# What does this TfoX/Sxy family protein want from a binder?

The target is a TfoX/Sxy family protein from Planctomycetia.

Target sequence: MASPFVKYLLDMLSDLGDVRSRAMFGGYGIYHEGVMIGLIASGVFYLKVDDENRAAFEAEGSKPFTYRRKGKTKAVAMSYWEVPVDVLENREDLYQWARDAHAAAVRSKSKNRKRK

Starting binder: DNKEFKDILKSLIDYLKNESDPDKKDVEEFEKELKDAIEKASSADELFDALIDAYDKFGKKNPKLKRALNEFFANQ

Folding the sequences together gives this model.
Amino acid sequence: MASPFVKYLLDMLSDLGDVRSRAMFGGYGIYHEGVMIGLIASGVFYLKVDDENRAAFEAEGSKPFTYRRKGKTKAVAMSYWEVPVDVLENREDLYQWARDAHAAAVRSKSKNRKRK
Amino acid sequence: DNKEFKDILKSLIDYLKNESDPDKKDVEEFEKELKDAIEKASSADELFDALIDAYDKFGKKNPKLKRALNEFFANQ
Repeated sequence: MASPFVKYLLDMLSDLGDVRSRAMFGGYGIYHEGVMIGLIASGVFYLKVDDENRAAFEAEGSKPFTYRRKGKTKAVAMSYWEVPVDVLENREDLYQWARDAHAAAVRSKSKNRKRK
Repeated sequence: DNKEFKDILKSLIDYLKNESDPDKKDVEEFEKELKDAIEKASSADELFDALIDAYDKFGKKNPKLKRALNEFFANQ
């Protein structure tokens, strides 16, 4: 059974259609139309960010998800940024932020294919 | 900025090769999927996307591989 927080997010995002969660790496990936648009780590929800939607996150003071392996001092920042609480609590805002994150995720996959 | 994550992924591959549970052929296929990304990626984002794509591609039908991947990252 998915955590209560995952159930909350899937309900809040239901207007997008085709939103699913997948447990992975001790957290969850959140997918829309088969593309990962966000992740949950340590109970915090992050959305995919690129140059097109970063300003909204920066304006709220959000920070990127970072990963640090145990015993290491250096962390790696990923292009998934913390969703502000007031966005998480507003269905219309969360819908728009998730749509922007989906667009960012799609752009990222196109960009990565090109660099091959 | 991607060197640390490249090192993490190299460590992951070594970890998987030393695990007894995942099928060796599945580990080899997973490694093959990641090797181009580890070699060619210019950012941590590219490496993370490759890891997610490989997880999605191989984890669905390989529960032992999925568990080993989850264990590696859970141990930080």

Every structure and every effect on binding described here is computed, and none has been tested in the laboratory.

## 1. p.Asp7Leu, p.Ser11Asp, p.Ile52Val and p.Asn70Asp

**Problem:** The starting design is the first reference. On binder helix 1, Asp7 has no steady contact and Ser11 hydrogen-bonds to the target's Arg69. On helix 3, Ile52 packs against the target's Phe25 and Met36. On helix 4, Asn70 hydrogen-bonds to the backbone of Phe25 and packs on it. Determine whether binding rises after the four mutations.

**Solution:** Yes, it is predicted to rise, and the reference now carries all four. Leu7 packs on Arg69, Asp11 forms a salt bridge with it, Val52 rests on Met24 and Met36, and Asp70 keeps its predecessor's contacts. Acids probably suit this basic target, but the gain can't be assigned to any one mutation.

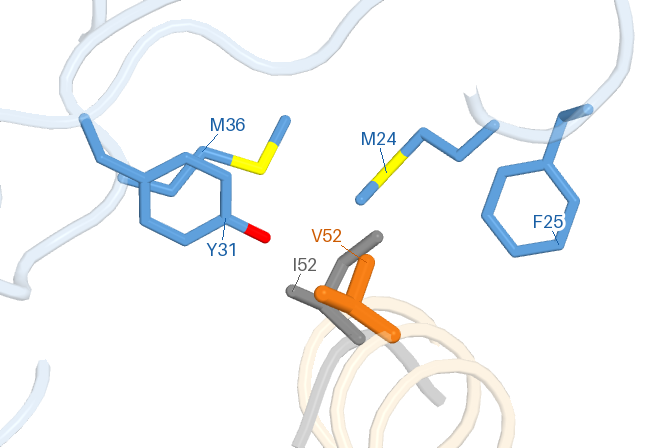
Close-up of p.Ile52Val, with the old side chain in gray, the new one in orange and the target's Met24, Phe25, Tyr31 and Met36 in blue. The close-ups each come from a single predicted structure, whose polar contacts are dashed; some don't hold up in repeat predictions, and the text doesn't count them.

## 2. p.Leu7Phe, p.Phe48His, p.Asp70Leu and p.Phe72Val

**Problem:** In the reference, Leu7 packs on the target's Arg69. Phe48, on helix 3, sits among Met36, Leu39, Met78 and Tyr80. Asp70 holds the backbone of Phe25, while Phe72 only grazes Tyr67. What are the four mutations likely to do to binding?

**Solution:** Likely diminish it, by a large predicted margin, so the reference stands. The model no longer settles on a way of docking, so there are no new contacts to read. Histidine is more polar than phenylalanine and probably fits a nonpolar pocket less well, though its share of the loss is unknown.

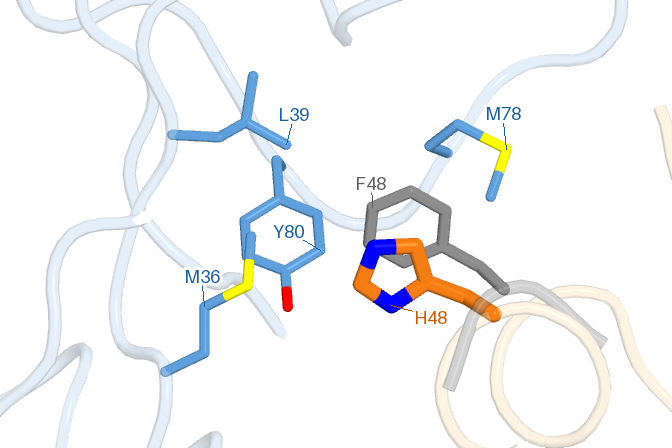
Close-up of p.Phe48His, with the variant laid onto the earlier design's pose beside the target's Met36, Leu39, Met78 and Tyr80.

## 3. p.Asp1Leu, p.Glu46Leu, p.Tyr55Met and p.Asp56Tyr

**Problem:** Asp1, at the loose start of the chain, has only slight contact with the target. The others lie on helix 3: Glu46 pairs with the target's Arg115 and packs on Asn112, Tyr55 packs on Met24 and Phe25, and Asp56 pairs with Arg22 and hydrogen-bonds to Tyr31. Is the quadruple variant a weaker or stronger partner for the target?

**Solution:** Weaker, it appears from the predictions, and the reference is unchanged. Leu46 keeps only Asn112, Met55 only Phe25, and Tyr56 merely packs on Arg22. Two salt bridges to arginines are gone, a likely part of the cost, since neither replacement carries a negative charge.

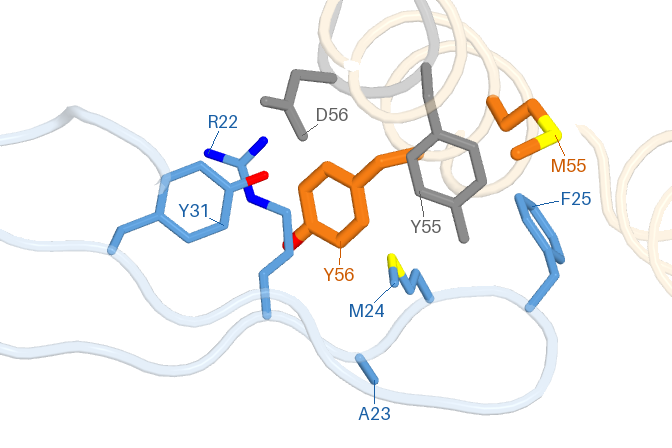
Close-up of p.Tyr55Met and p.Asp56Tyr near the target's Arg22, Ala23, Met24, Phe25 and Tyr31.

## 4. p.Ser42Met

**Problem:** Ser42 lies in the loop before helix 3 and hydrogen-bonds to the target's Arg115. Determine whether binding rises after this single mutation.

**Solution:** No, it is predicted to stay about flat, and the reference remains as it was. Met42 makes no steady contact with the target. Because the mutation stands alone, it suggests that the serine's hydrogen bond contributes little.

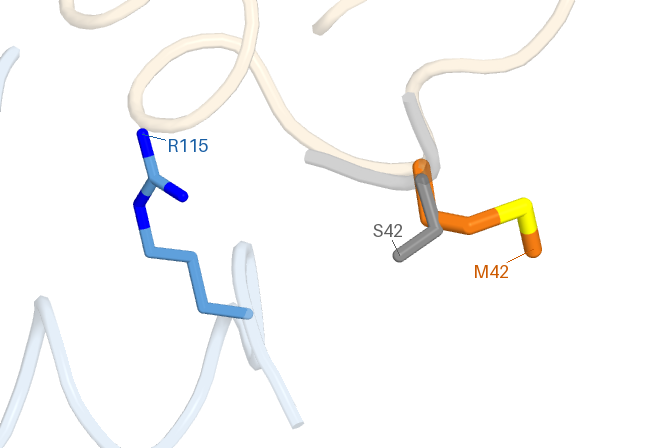
Close-up of p.Ser42Met beside the target's Arg115.

## 5. p.Asp45Pro, p.Leu51Ile, p.Asp53Tyr and p.Lys66His

**Problem:** Three of these positions are on helix 3: Asp45 hydrogen-bonds to the target's Ser79, Leu51 packs on Phe25, and Asp53 comes only loosely near Lys109. Lys66, on helix 4, lies at the edge of Ala23. What are the mutations likely to do to binding?

**Solution:** Likely diminish it, the model predicts, so the reference is kept. Pro45 still packs on Ser79 but loses the hydrogen bond, as its side chain has no polar group to offer. Ile51 stays on Phe25, Tyr53 finds no steady partner, and His66 gains a hydrogen bond to the backbone of Ala23. That gain evidently doesn't rescue the set.

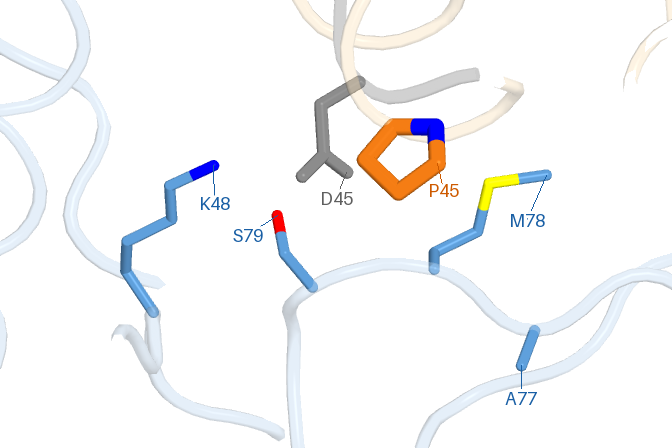
Close-up of p.Asp45Pro near the target's Lys48, Ala77, Met78 and Ser79.

## 6. p.Lys40Val, p.Phe48Leu, p.Leu51Trp and p.Gln76Met

**Problem:** Lys40, at the end of helix 2, makes slight contact with the target's Arg115. Phe48 fills the pocket of Met36, Leu39, Met78 and Tyr80, and Leu51 packs on Phe25. Gln76, at the chain's end, packs on Tyr67 and hydrogen-bonds to the backbone of Lys70. Is this variant a weaker or stronger partner for the target?

**Solution:** Weaker, it appears from the modelled complex, and the reference holds. The whole binder shifts. Leu48 gains Met24 but loses Leu39 and Met78, Trp51 still packs on Phe25, and Met76 packs on Phe65 and Tyr67. Leucine is smaller than phenylalanine and may fill the pocket less well, though four mutations share the result.

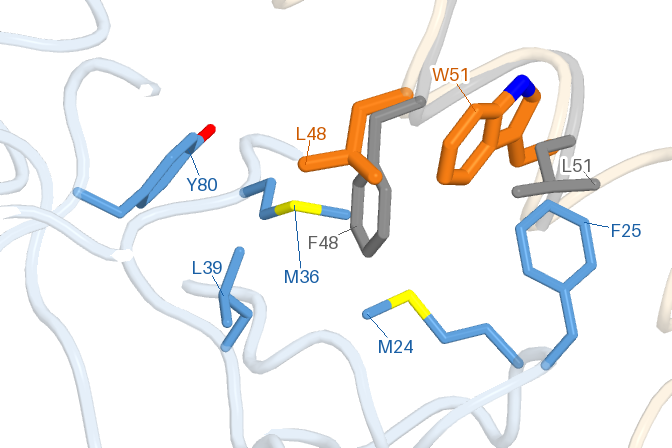
Close-up of p.Phe48Leu and p.Leu51Trp, with the old binder laid onto the new pose, near the target's Met24, Phe25, Met36, Leu39 and Tyr80.

## 7. p.Asp1Tyr, p.Lys40Glu, p.Ser42Gln and p.Val52Tyr

**Problem:** Asp1 and Lys40 have only marginal contact with the target. Ser42 hydrogen-bonds to Arg115, and Val52 packs on Met24 and Met36 from helix 3. Determine whether binding rises after the four mutations.

**Solution:** No, it is predicted to fall, and the reference doesn't change. Tyr52 packs on Met24, Phe25 and Met36, more than valine does, while Gln42 and Glu40 have only slight contacts and Tyr1 none that lasts. The contacts don't explain the drop; losing the serine's hydrogen bond made little difference in step 4.

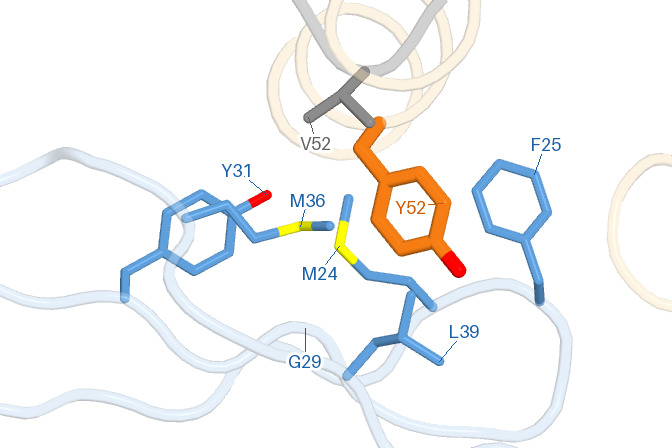
Close-up of p.Val52Tyr near the target's Met24, Phe25, Gly29, Tyr31, Met36 and Leu39.

## 8. p.Glu4Asp, p.Phe5Gln, p.Ser42Thr and p.Phe73Tyr

**Problem:** On helix 1, Glu4 pairs with the target's Lys74 and packs on Val76, while Phe5 packs on Val76 and Met78. Ser42 bonds to Arg115, and Phe73 on helix 4 packs on Phe25 and Tyr67. What are the mutations likely to do to binding?

**Solution:** Likely diminish it, according to the prediction, so the reference stays. Asp4 keeps the salt bridge and Tyr73 keeps both partners, but Gln5 holds only Met78 and Thr42 has no steady contact. A polar glutamine probably suits this nonpolar patch poorly, though the other mutations may contribute.

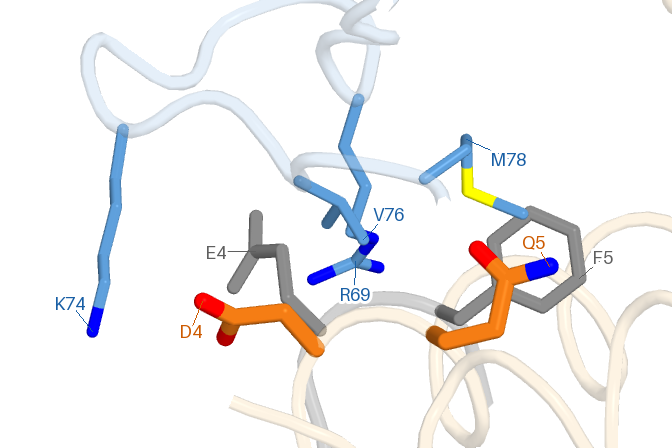
Close-up of p.Glu4Asp and p.Phe5Gln near the target's Arg69, Lys74, Val76 and Met78.

## 9. p.Asp1Met, p.Ala44Tyr, p.Asp45His and p.Phe73Val

**Problem:** Asp1 and Ala44 touch the target only lightly, Ala44 near Val76 and Met78. Asp45 hydrogen-bonds to Ser79, and Phe73 packs on Phe25 and Tyr67. Is the variant a weaker or stronger partner for the target?

**Solution:** Much weaker, it appears from the predictions, and the reference is retained. No reliable docked arrangement emerges, so the new contacts can't be described. Valine is smaller than phenylalanine and may leave position 73 underfilled, but any of the four could be at fault.

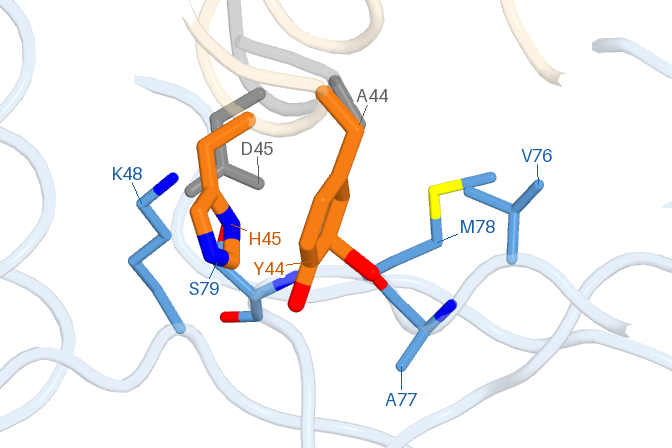
Close-up of p.Asp45His and p.Ala44Tyr near the target's Lys48, Val76, Ala77, Met78 and Ser79.

## 10. p.Asn2Leu, p.Ser42Gly, p.Leu51Phe and p.Val52Ile

**Problem:** Asn2 has no steady contact, and Ser42 bonds to the target's Arg115. On helix 3, Leu51 packs on Phe25 and Val52 on Met24 and Met36. Determine whether binding rises after the mutations.

**Solution:** No, it is predicted to fall, and the reference is untouched. Phe51 still packs on Phe25, and Ile52 exchanges Met24 for Phe25. Leu2 finds nothing steady, and Gly42 makes slight contact. These small changes don't account for the loss.

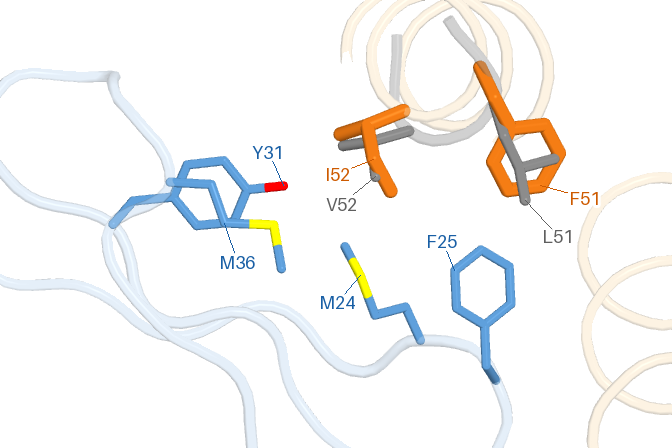
Close-up of p.Val52Ile and p.Leu51Phe near the target's Met24, Phe25, Tyr31 and Met36.

## 11. p.Phe73Met

**Problem:** Phe73, on helix 4, packs on the target's Phe25 and Tyr67. What is this single mutation likely to do to binding?

**Solution:** Likely enhance it, the model predicts, so Met73 joins the reference. It keeps both partners, while the binder's Phe48 now also reaches Phe25 and Tyr67. Methionine's flexible, nonpolar side chain may let the neighboring groups settle more closely. Here the credit is clear, because nothing else changes.

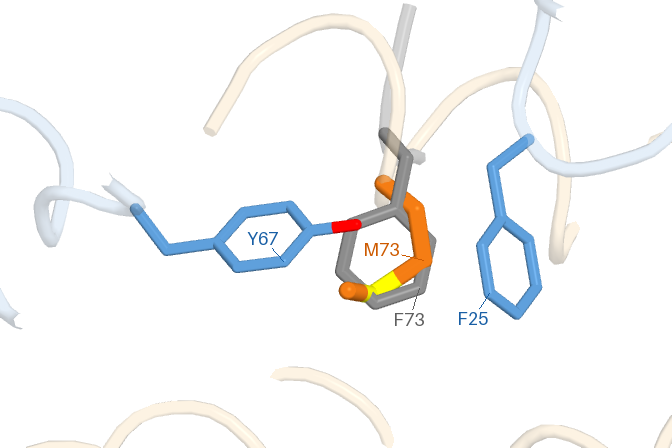
Close-up of p.Phe73Met beside the target's Phe25 and Tyr67.

## 12. p.Ile8Tyr, p.Ser42Trp, p.Ser43Trp and p.Tyr55Ile

**Problem:** Ile8, on helix 1, packs on the target's Tyr67 and Arg69. Ser42 bonds to Arg115, Ser43 has no steady contact, and Tyr55 packs on Met24 and Phe25. Is the variant a weaker or stronger partner for the target?

**Solution:** Much weaker, it appears from the computed result, and the reference stays put. The modelled binder has no dependable position on the target. Three bulky aromatic residues arrive at once and may crowd the interface, but the set doesn't show which mutation matters.

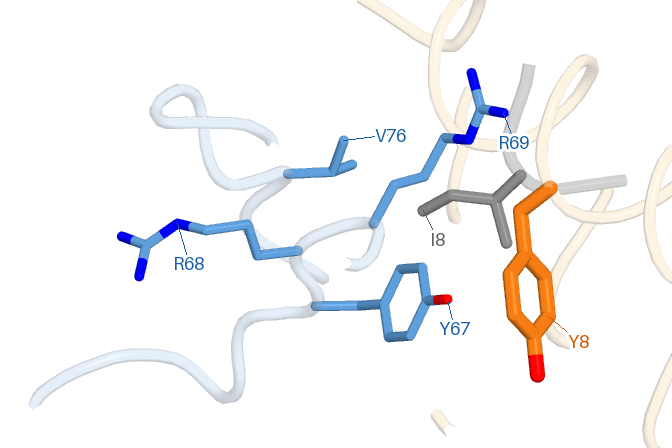
Close-up of p.Ile8Tyr near the target's Tyr67, Arg68, Arg69 and Val76.

## 13. p.Ile8Arg, p.Asp11Thr, p.Leu51Met and p.Asp70Glu

**Problem:** Ile8 packs on the target's Tyr67 and Arg69, and Asp11 forms a salt bridge with Arg69. Leu51 packs on Phe25, whose backbone Asp70 holds by a hydrogen bond. Determine whether binding rises after these mutations.

**Solution:** No, it is predicted to fall steeply, and the reference survives. Again the docking is too uncertain to yield contacts. Arg8 places positive charge near the target's arginines just as Asp11's negative charge disappears, so repulsion is a plausible contributor.

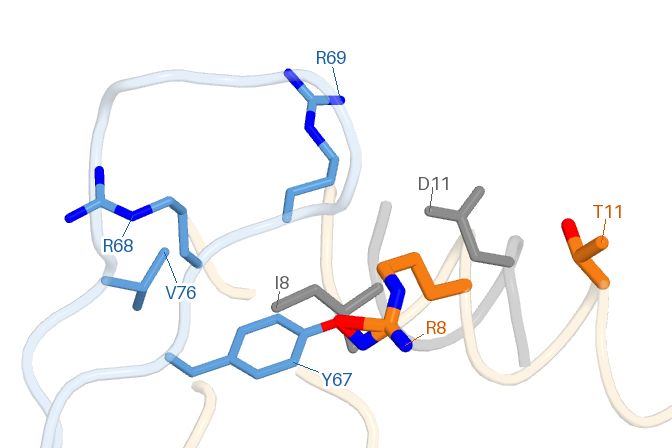
Close-up of p.Ile8Arg and p.Asp11Thr near the target's Tyr67, Arg68, Arg69 and Val76.

## 14. p.Ile8Leu, p.Glu31Ala, p.Ser42Gly and p.Lys64Asn

**Problem:** Ile8 packs on the target's Tyr67 and Arg69, and Ser42 bonds to Arg115. Glu31 on helix 2 and Lys64 on helix 4 have no steady contacts. What are the mutations likely to do to binding?

**Solution:** Likely nothing much, by the prediction, so the reference is not replaced. Leu8 keeps both partners, as expected for a side chain of the same size and polarity. Glu4 gains a salt bridge with Arg69, Gly42 has slight contact, and Ala31 and Asn64 remain without steady partners.

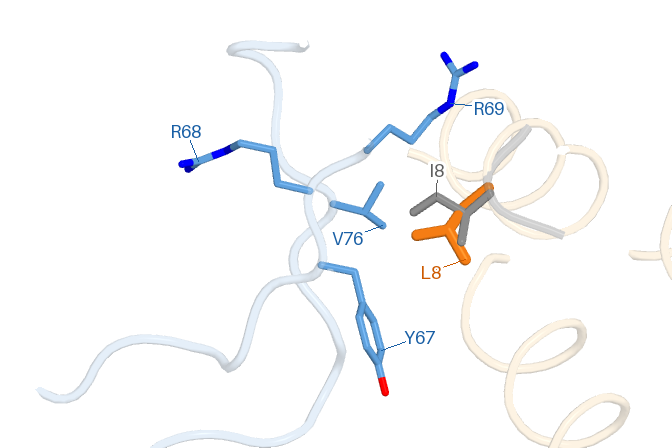
Close-up of p.Ile8Leu near the target's Tyr67, Arg68, Arg69 and Val76.

## 15. p.Asn18Lys

**Problem:** Asn18, on helix 1, has no steady contact with the target. Is the variant a weaker or stronger partner?

**Solution:** Apparently neither, the model predicts, and the reference continues unchanged. Lys18 has no steady contact either, which fits the flat result.

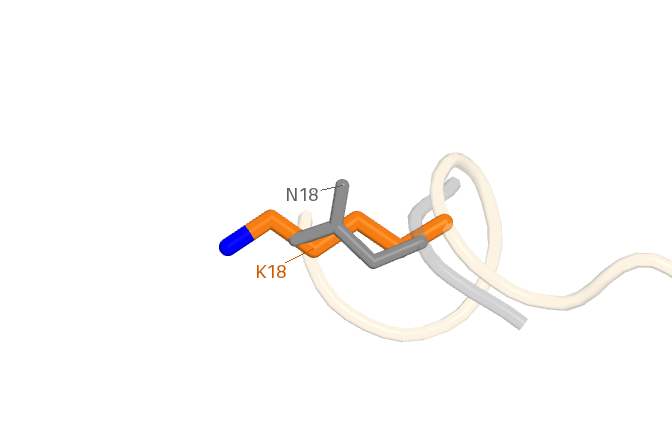
Close-up of p.Asn18Lys, with no target residue close enough to be drawn.

## 16. p.Ile8Leu, p.Ala41Ser, p.Asp53Lys and p.Leu69Ile

**Problem:** Ile8 packs on the target's Tyr67 and Arg69. Ala41, in the loop before helix 3, and Asp53, on helix 3, lack steady contacts, while Leu69 on helix 4 just reaches Phe25. Determine whether binding rises after the mutations.

**Solution:** Yes, it is predicted to rise, and all four enter the reference. Leu8 keeps its partners, Ile69 packs on Phe25, as Val52 now does too, and Glu4 pairs with Arg69. Ser41 and Lys53 stay without steady contacts. Fuller nonpolar cover of Phe25 may help, but the mutations aren't separated.

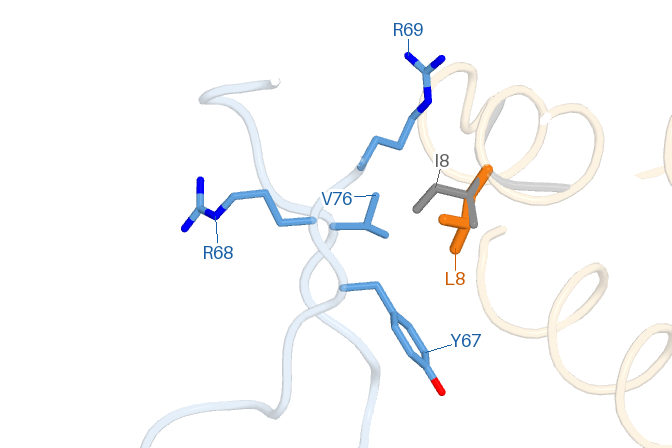
Close-up of p.Ile8Leu near the target's Tyr67, Arg68, Arg69 and Val76.

## What does the target want?

This last variant is the overall best, with predicted binding far stronger than the starting design's.

Final binder: DNKEFKLLLKDLIDYLKNESDPDKKDVEEFEKELKDAIEKSSSADELFDALVKAYDKFGKKNPKLKRAIDEFMANQ

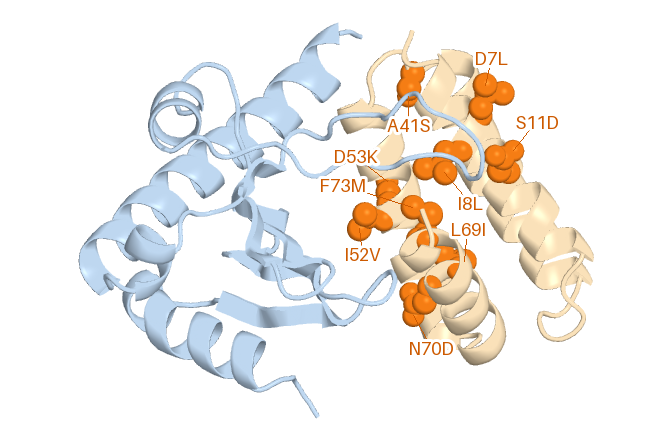
The whole final complex, with the target in pale blue, the binder in pale orange and the side chains that differ from the start as orange spheres.

The predictions favor a nonpolar core around the target's Phe25, Met36, Tyr67 and Met78. Phe48 sits at its center, and sets replacing it with histidine or leucine do worse. Met73 is the best-supported choice, since it improves on phenylalanine alone; tyrosine and valine appear only in losing sets. Leu51 and Tyr55 are best kept, as every set that changes them loses, though none isolates them. Val52 is favored over tyrosine or isoleucine with the same doubt. Position 8 accepts isoleucine or leucine, while sets bringing tyrosine or arginine there fail.

Around this core, acids suit the basic rim: Glu4 and Asp11 face Arg69, Glu46 faces Arg115, and Asp56 faces Arg22. Asp70 is worth keeping for its hold on the backbone of Phe25, and Asp45 for its bond to Ser79. Ser42 seems dispensable. What to avoid, on this evidence, is polar groups in the core, added positive charge beside the target's arginines, and the loss of several anchors at once.